# Shaping a minibinder against a pyridoxamine 5'-phosphate oxidase

## The starting interface

Our target is a pyridoxamine 5'-phosphate oxidase from an unclassified member of the Acidobacteriota, and our binder is a helical protein of 80 residues. Every structure we look at, and every verdict on binding, comes from computation rather than experiment.

Target sequence: MIKQLSQEQSRELLRKCRIGRLGCIAGDEPYVVPVSYIFDGECAYMHSLPGHKIYAMRAHPRACLQVDEIEDDLRWKSVLAFGHYEEITNQDERARALAFLLSRFPQLTPVESFIVEDAGAPAPIVFRIRISRLTGICEGD

Starting binder: SREATLRRLAEKASKGNYNAIAILKYSLEEAYKEDPLQSLINVFRDEELRKGFAEKAKGTKYGEEVKEALKKIEEKIKEQ

Folding the sequences together gives this model.
Amino acid sequence: MIKQLSQEQSRELLRKCRIGRLGCIAGDEPYVVPVSYIFDGECAYMHSLPGHKIYAMRAHPRACLQVDEIEDDLRWKSVLAFGHYEEITNQDERARALAFLLSRFPQLTPVESFIVEDAGAPAPIVFRIRISRLTGICEGD
Amino acid sequence: SREATLRRLAEKASKGNYNAIAILKYSLEEAYKEDPLQSLINVFRDEELRKGFAEKAKGTKYGEEVKEALKKIEEKIKEQ
Repeated sequence: MIKQLSQEQSRELLRKCRIGRLGCIAGDEPYVVPVSYIFDGECAYMHSLPGHKIYAMRAHPRACLQVDEIEDDLRWKSVLAFGHYEEITNQDERARALAFLLSRFPQLTPVESFIVEDAGAPAPIVFRIRISRLTGICEGD
Repeated sequence: SREATLRRLAEKASKGNYNAIAILKYSLEEAYKEDPLQSLINVFRDEELRKGFAEKAKGTKYGEEVKEALKKIEEKIKEQ
């Protein structure tokens, strides 16, 4: 039977997960990519090289983060977090966000690879989705 | 790996890279809240990296916080 998750249950799943699917508006079409993130209770923090999703969210800052926990066909949870793109440009705040991301991804290498400043490497974009609405559904016993 | 990234950050910080200093400062503070502490202990067993980072951090607003955080790391190294 499919049920709705409470706001607290939805927030807990969002806090637990580290990988999701970020949806944004790219012109007149949806654009969805996998992302690594850390949720602090209000915002989901991420990083990226400059690219299509960044340009899309700069032009139209509405975004949606989807996360899930799937055990099998009959036991799963899914959450949609709707919000607004905010680029983090303050140098101190960027460093704190990168440290948070680095602390939570012991095996994920993309964050590690481009946090480290190399000759000729572009600086990463650090951003957050300020979440205004959560919806969650699940199936299982 | 996280340890390799932290080691590369420590190398940059020991040479004065401000962003690396800032990231490592916050990473040291996070280590006692989460489980990356052993990676930082492993990186800072290298005395040259530890001293270089501490010296370059003195020229930044993070200098005292880095000094205190590294004292805690040194204590953890002794315990091992």

The binder's second helix lies along a helical stretch of the target running from Q91 to R104. Binder Y18 and N19 meet target Q91, I23 rests against A95 and L98, and Y26 covers D92, A95 and R96. Target D92 also takes hydrogen bonds from binder Y26 and Y62 and a salt bridge from K61. Farther along, binder E30, E34 and P36 gather around target F100, S103 and R104.

The binder's first helix reaches a neighbouring patch, with R2 against target P106, L9 against I115, and R8 and K12 against V116.

We compare each mutant with the parent sequence, meaning the best design so far. Substitutions are always in the binder.

## The first helix and the central tyrosine

We begin with R8I and K12M, both in the first helix, and predicted affinity falls. R8 had a salt bridge to target D118, K12 had a hydrogen bond to the backbone of E117, and both touched V116. Now I8 makes no lasting contact, and M12 only grazes I115 and V116. Polar links have been traded for little hydrophobic contact, though we cannot divide the cost between the two substitutions.

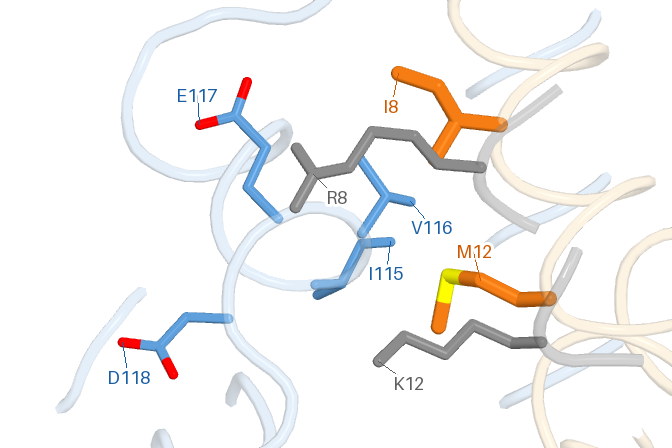
R8I and K12M beside target I115, V116, E117 and D118, with old side chains in gray, new ones in orange and target residues in blue. In every panel, a dashed line is a polar contact in that particular model; the text goes by what most predictions agree on, which may be fewer bonds.

Y26A, in the second helix, gives a poorer predicted binder. The tyrosine spanned target D92, A95 and R96 and hydrogen-bonded to D92, whereas alanine reaches only R96. A methyl group presumably leaves too much of this surface uncovered.

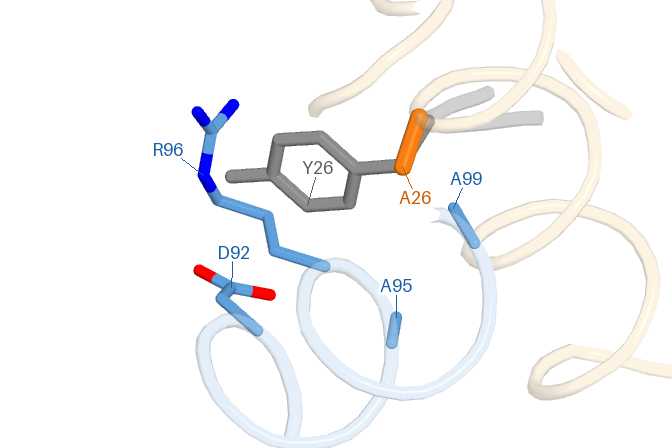
Y26A with target D92, A95, R96 and A99.

Next come L9M in the first helix and N17D in the loop after it, a pair expected to reduce affinity. Position 9 leaves target I115 for L102, and position 17 loses its faint contact with E117. Repulsion between the new aspartate and that glutamate is plausible, but so is a cost for leaving I115.

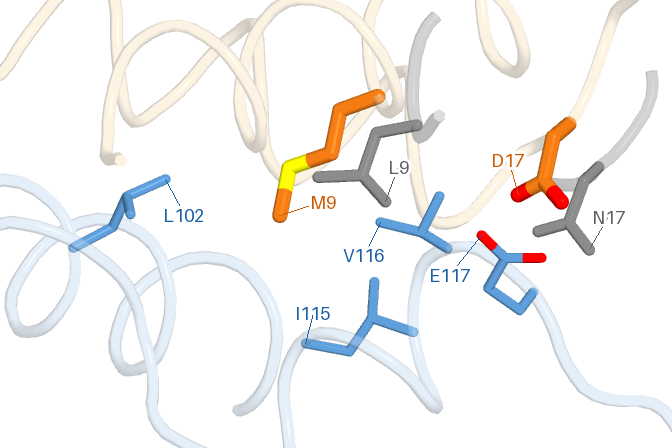
L9M and N17D with target L102, I115, V116 and E117.

## Around target L102 and S103

With P36F, in the third helix, predicted affinity rises sharply. Proline touched only target S103, while phenylalanine reaches L102 as well, and a broad ring against a leucine is a likely source of the gain.

The rest of the interface adjusts too. Binder R2 gains a hydrogen bond to the backbone of target S103, and Y18 takes over from Y26 in bonding to D92. Binder E34 no longer leans on target R104, and K33 comes close to that like charge. This mutant becomes the parent sequence.

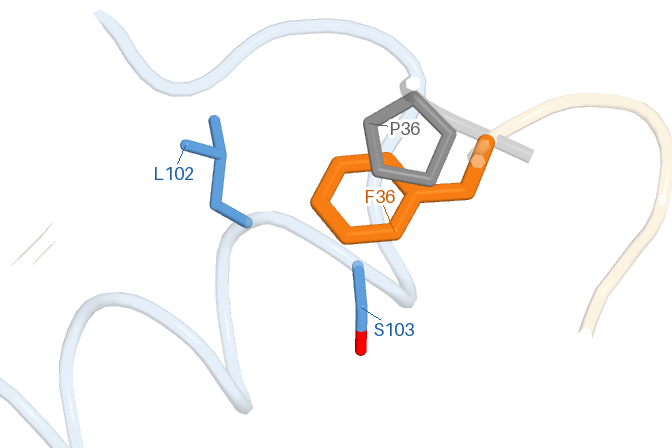
P36F with target L102 and S103.

## Along the first and second helices

I23W, in the second helix, makes a much poorer predicted binder. In the parent sequence, isoleucine sits against target A95. Tryptophan instead meets L98, A99 and I115, and binder Y18 loses its bond to D92. The ring finds new partners, but it may be too bulky to let the helix seat properly.

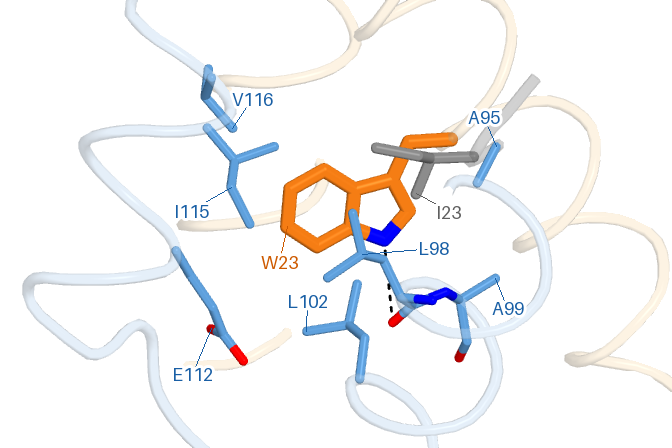
I23W with target A95, L98, A99, L102, E112, I115 and V116.

Back in the first helix, T5I with L9I lowers predicted affinity. T5 only skimmed target L102 and L108, and I5 now touches Q107, while position 9 moves from I115 to V111. Binder N17 and N19 gain hydrogen bonds to the target backbone, but R2 loses its bond to S103, and Y18 its bond to D92.

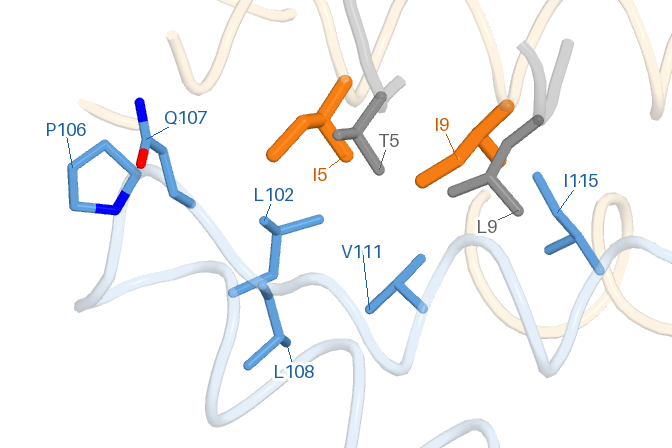
T5I and L9I with target L102, P106, Q107, L108, V111 and I115.

What about T5I alone? Predicted affinity is essentially unchanged, and we keep the parent sequence. The isoleucine lies against target E112, and Y26 replaces Y18 in bonding to D92. This points to L9I, alone or through the combination, as the trouble in the previous mutant. As with L9M, position 9 had left I115.

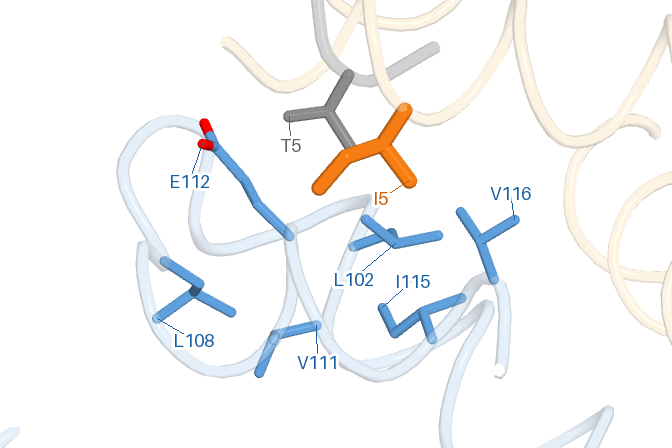
T5I with target L102, L108, V111, E112, I115 and V116.

R2Q and A22W, one in each helix, are expected to reduce affinity greatly. R2 hydrogen-bonded to the backbone of target L102, S103 and F105. The shorter glutamine keeps the L102 bond and stays against P106, adding a backbone link there, but lets go of S103 and F105. Meanwhile, where A22 hardly reached the target, tryptophan presses against Q91, D92 and A95, and binder Y18 loses its hold on Q91 and D92. Either the shortening or the crowding could be responsible.

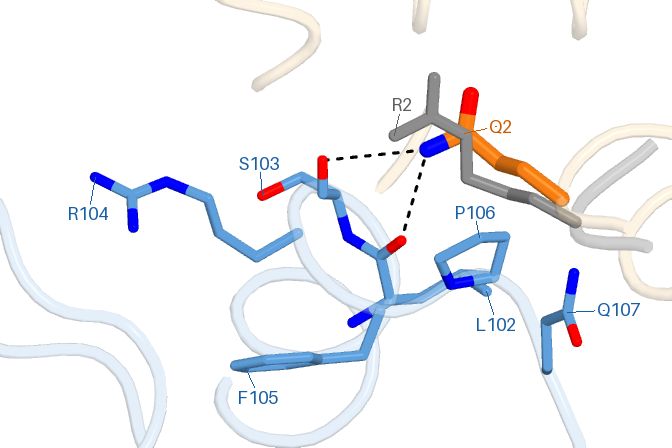
R2Q with target L102, S103, R104, F105, P106 and Q107.

S27N, in the second helix, is a poorer predicted binder. Serine just brushed target A99 and L102, whereas asparagine lies against A99 and bonds to its backbone. Elsewhere, binder R2 loses its bond to L102 and E30 leaves S103. A larger polar group may be awkward on this nonpolar surface, but the contacts give no clear explanation.

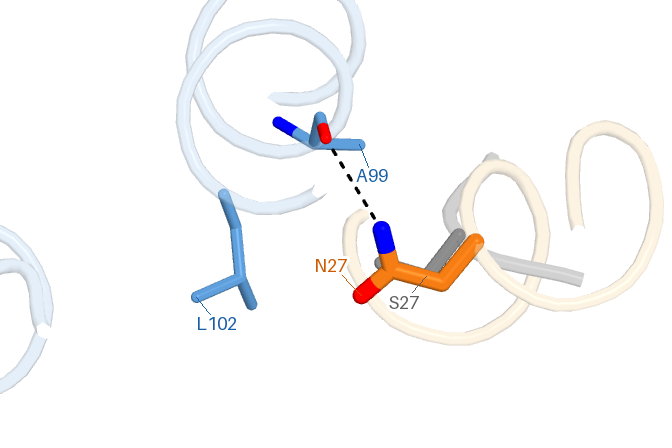
S27N with target A99 and L102.

With I23A, predicted affinity falls steeply. Alanine gives up target A95 and touches F114 instead, and binder R2, E30 and K33 all lose contacts around L102 to R104. Both shrinking and enlarging position 23 are costly, which suggests that isoleucine helps set how the whole binder sits.

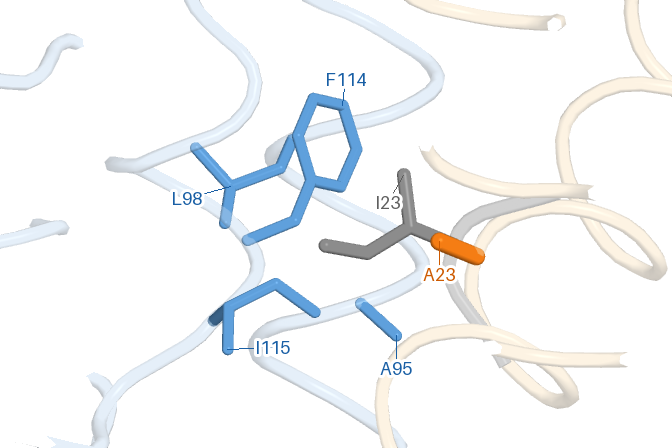
I23A with target A95, L98, F114 and I115.

## Target D92 to R96, and the S103 edge

Now we combine Y26I, F36L in the third helix and Y62K in the fifth, and get a far poorer predicted binder. I26 keeps target A95 and R96 and adds A99, and K62 turns a hydrogen bond to D92 into a salt bridge. L36, however, holds only S103, having lost L102. Giving up aromatic surface may be the problem, though no single substitution can be blamed.

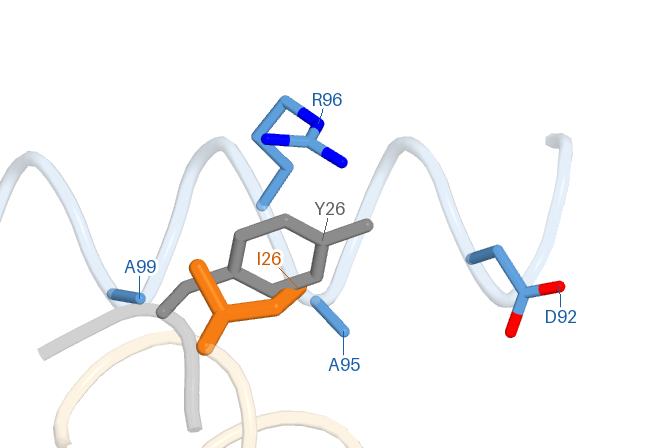
Y26I with target D92, A95, R96 and A99.

K12G with Y26Q also brings a large drop in predicted affinity. Glycine loses the contact with target V116 and may loosen the first helix. Glutamine keeps R96 but, like alanine at this position, leaves A95 behind.

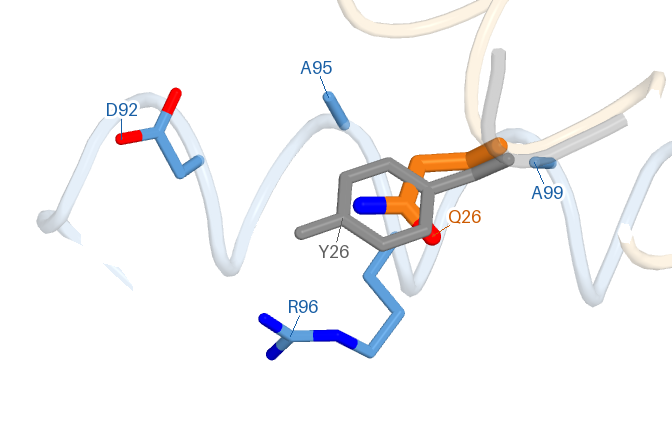
Y26Q with target D92, A95, R96 and A99.

A22R, I23L and Y26L, all in the second helix, are expected to cut affinity severely. R22 forms a salt bridge with target D92, and L26 still touches A95 and R96. But L23 moves from A95 to L98, A99 and F114, and binder Y18 loses Q91 and D92, as it did in the mutant carrying A22W. The new salt bridge apparently cannot make up for the rearrangement around it.

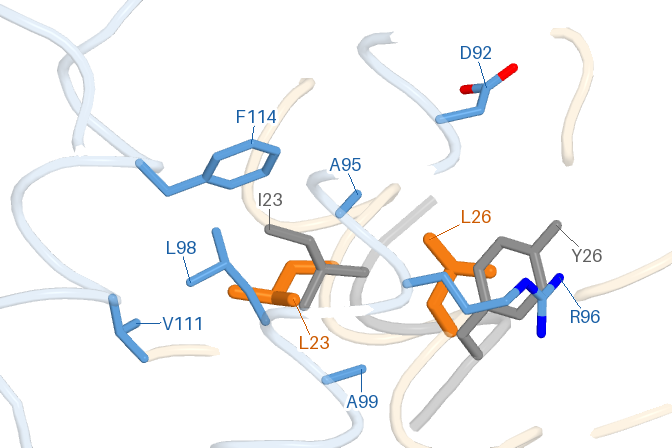
I23L and Y26L with target D92, A95, R96, L98, A99, V111 and F114.

Predicted affinity falls with T5A, F36L and E65K. Position 5 remains marginal, and position 65, in the fifth helix, has no stable target contact before or after. The clearest direct change is that L36 again misses target L102, making it the likeliest cause, although it is not tested alone.

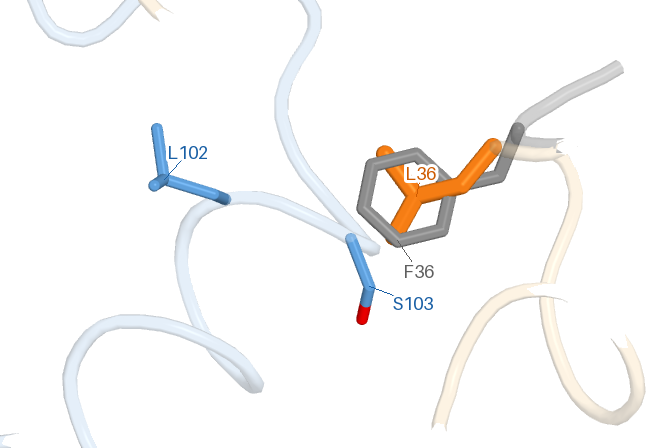
F36L with target L102 and S103.

## Target L102 to I115

R2W and T5I in the first helix, with K33N in a loop, give a better predicted binder. Tryptophan keeps the hydrogen bond to the backbone of target L102 and lies across L102, S103 and P106. I5 now settles against L102 and V111. N33 removes a positive charge from beside target R104 and bonds to the backbone of S103. Binder N17 and N19 also gain bonds to the backbone of I115 and F114.

Better hydrophobic cover and less repulsion could both contribute. T5I was neutral alone, so any benefit from it probably depends on its company. All three substitutions enter the parent sequence.

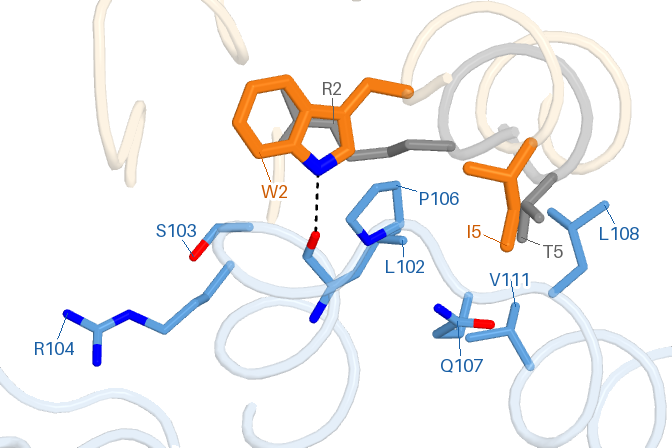
R2W and T5I with target L102, S103, R104, P106, Q107, L108 and V111.

K12M together with A31G, in a loop, is expected to enhance affinity, and both are carried forward. Position 12 touches target I115 before and after, position 31 has no persistent contact either way, and binder R8 stops leaning on E112. These contacts do not explain the gain. Methionine may suit I115, or glycine may ease the loop. Recall that K12M was part of a poorer predicted binder when paired with R8I, in a background where K12 bonded to the backbone of E117.

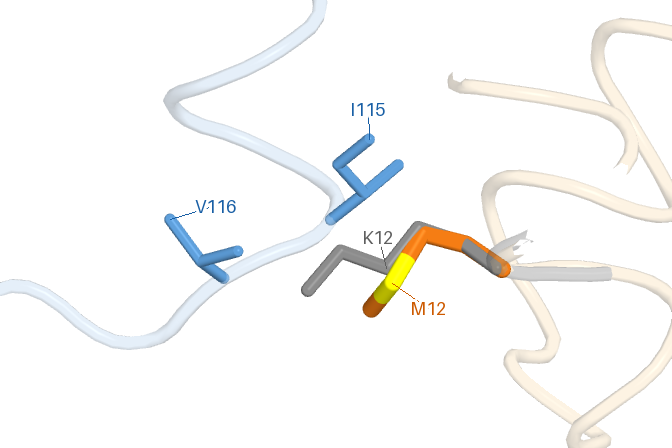
K12M with target I115 and V116.

## Position 26 and target A95

Y26V lowers predicted affinity. Valine touches target R96 and A99 but gives up A95. Binder Y32 gains a bond to the backbone of F100, while Y18 and N33 lose their hydrogen bonds to D92 and S103. Tyrosine has no bond to D92 in this parent sequence, so its advantage probably lies in the size and shape of its ring. Valine's lower helix propensity may also matter.

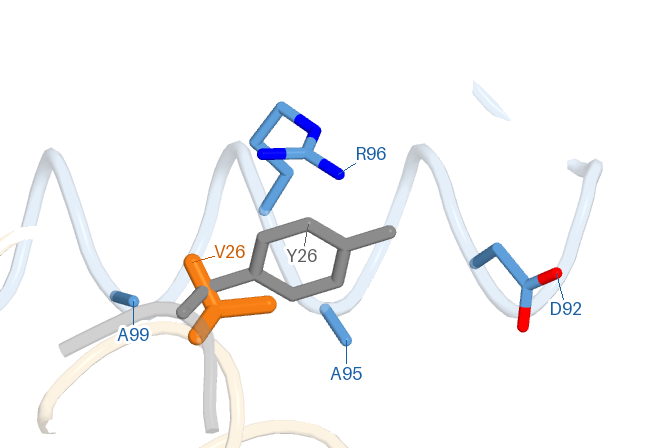
Y26V with target D92, A95, R96 and A99.

## What this target asks of a binder

The best design carries R2W, T5I, K12M, A31G, K33N and P36F. It is a far better predicted binder than the starting design, and its interface is modelled with confidence.

Final binder: SWEAILRRLAEMASKGNYNAIAILKYSLEEGYNEDFLQSLINVFRDEELRKGFAEKAKGTKYGEEVKEALKKIEEKIKEQ

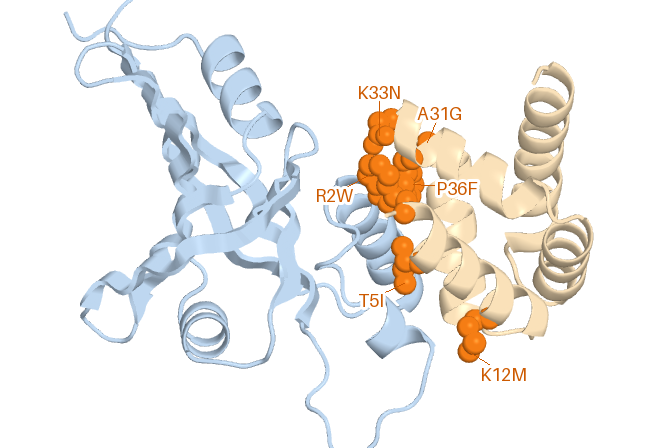
The final complex, with the target in pale blue, the binder in pale orange and side chains that differ from the start as orange spheres.

The predictions favor hydrophobic cover around target L102. Phenylalanine at binder position 36 is the one improvement shown in isolation, and W2 and I5 join it there as part of a favorable combination. Beside target R104, the preferred design has a neutral hydrogen-bonding residue, N33, in place of a positive charge.

In the centre, the predictions favor isoleucine at binder position 23, against target A95, L98 and A99, and tyrosine at 26, across A95 and R96. Target I115 is met by the nonpolar binder residues L9 and M12.

Polar contacts frame this core, though most are not tested individually. Binder Y18, N19, K61 and Y62 engage target Q91 and D92, while N17 and N19 bond to the backbone of I115 and F114. Binder R8 and E30 form salt bridges with target E112 and R96.

The predictions argue against resizing binder position 23, replacing the ring at 26, or putting asparagine at 27. With less certainty, since these changes come in combinations, they also disfavor bulk at 22, leucine at 36, and substitutions that pull position 9 away from target I115. An added hydrogen bond or salt bridge is not enough to raise predicted affinity here, so judge each one by what it displaces.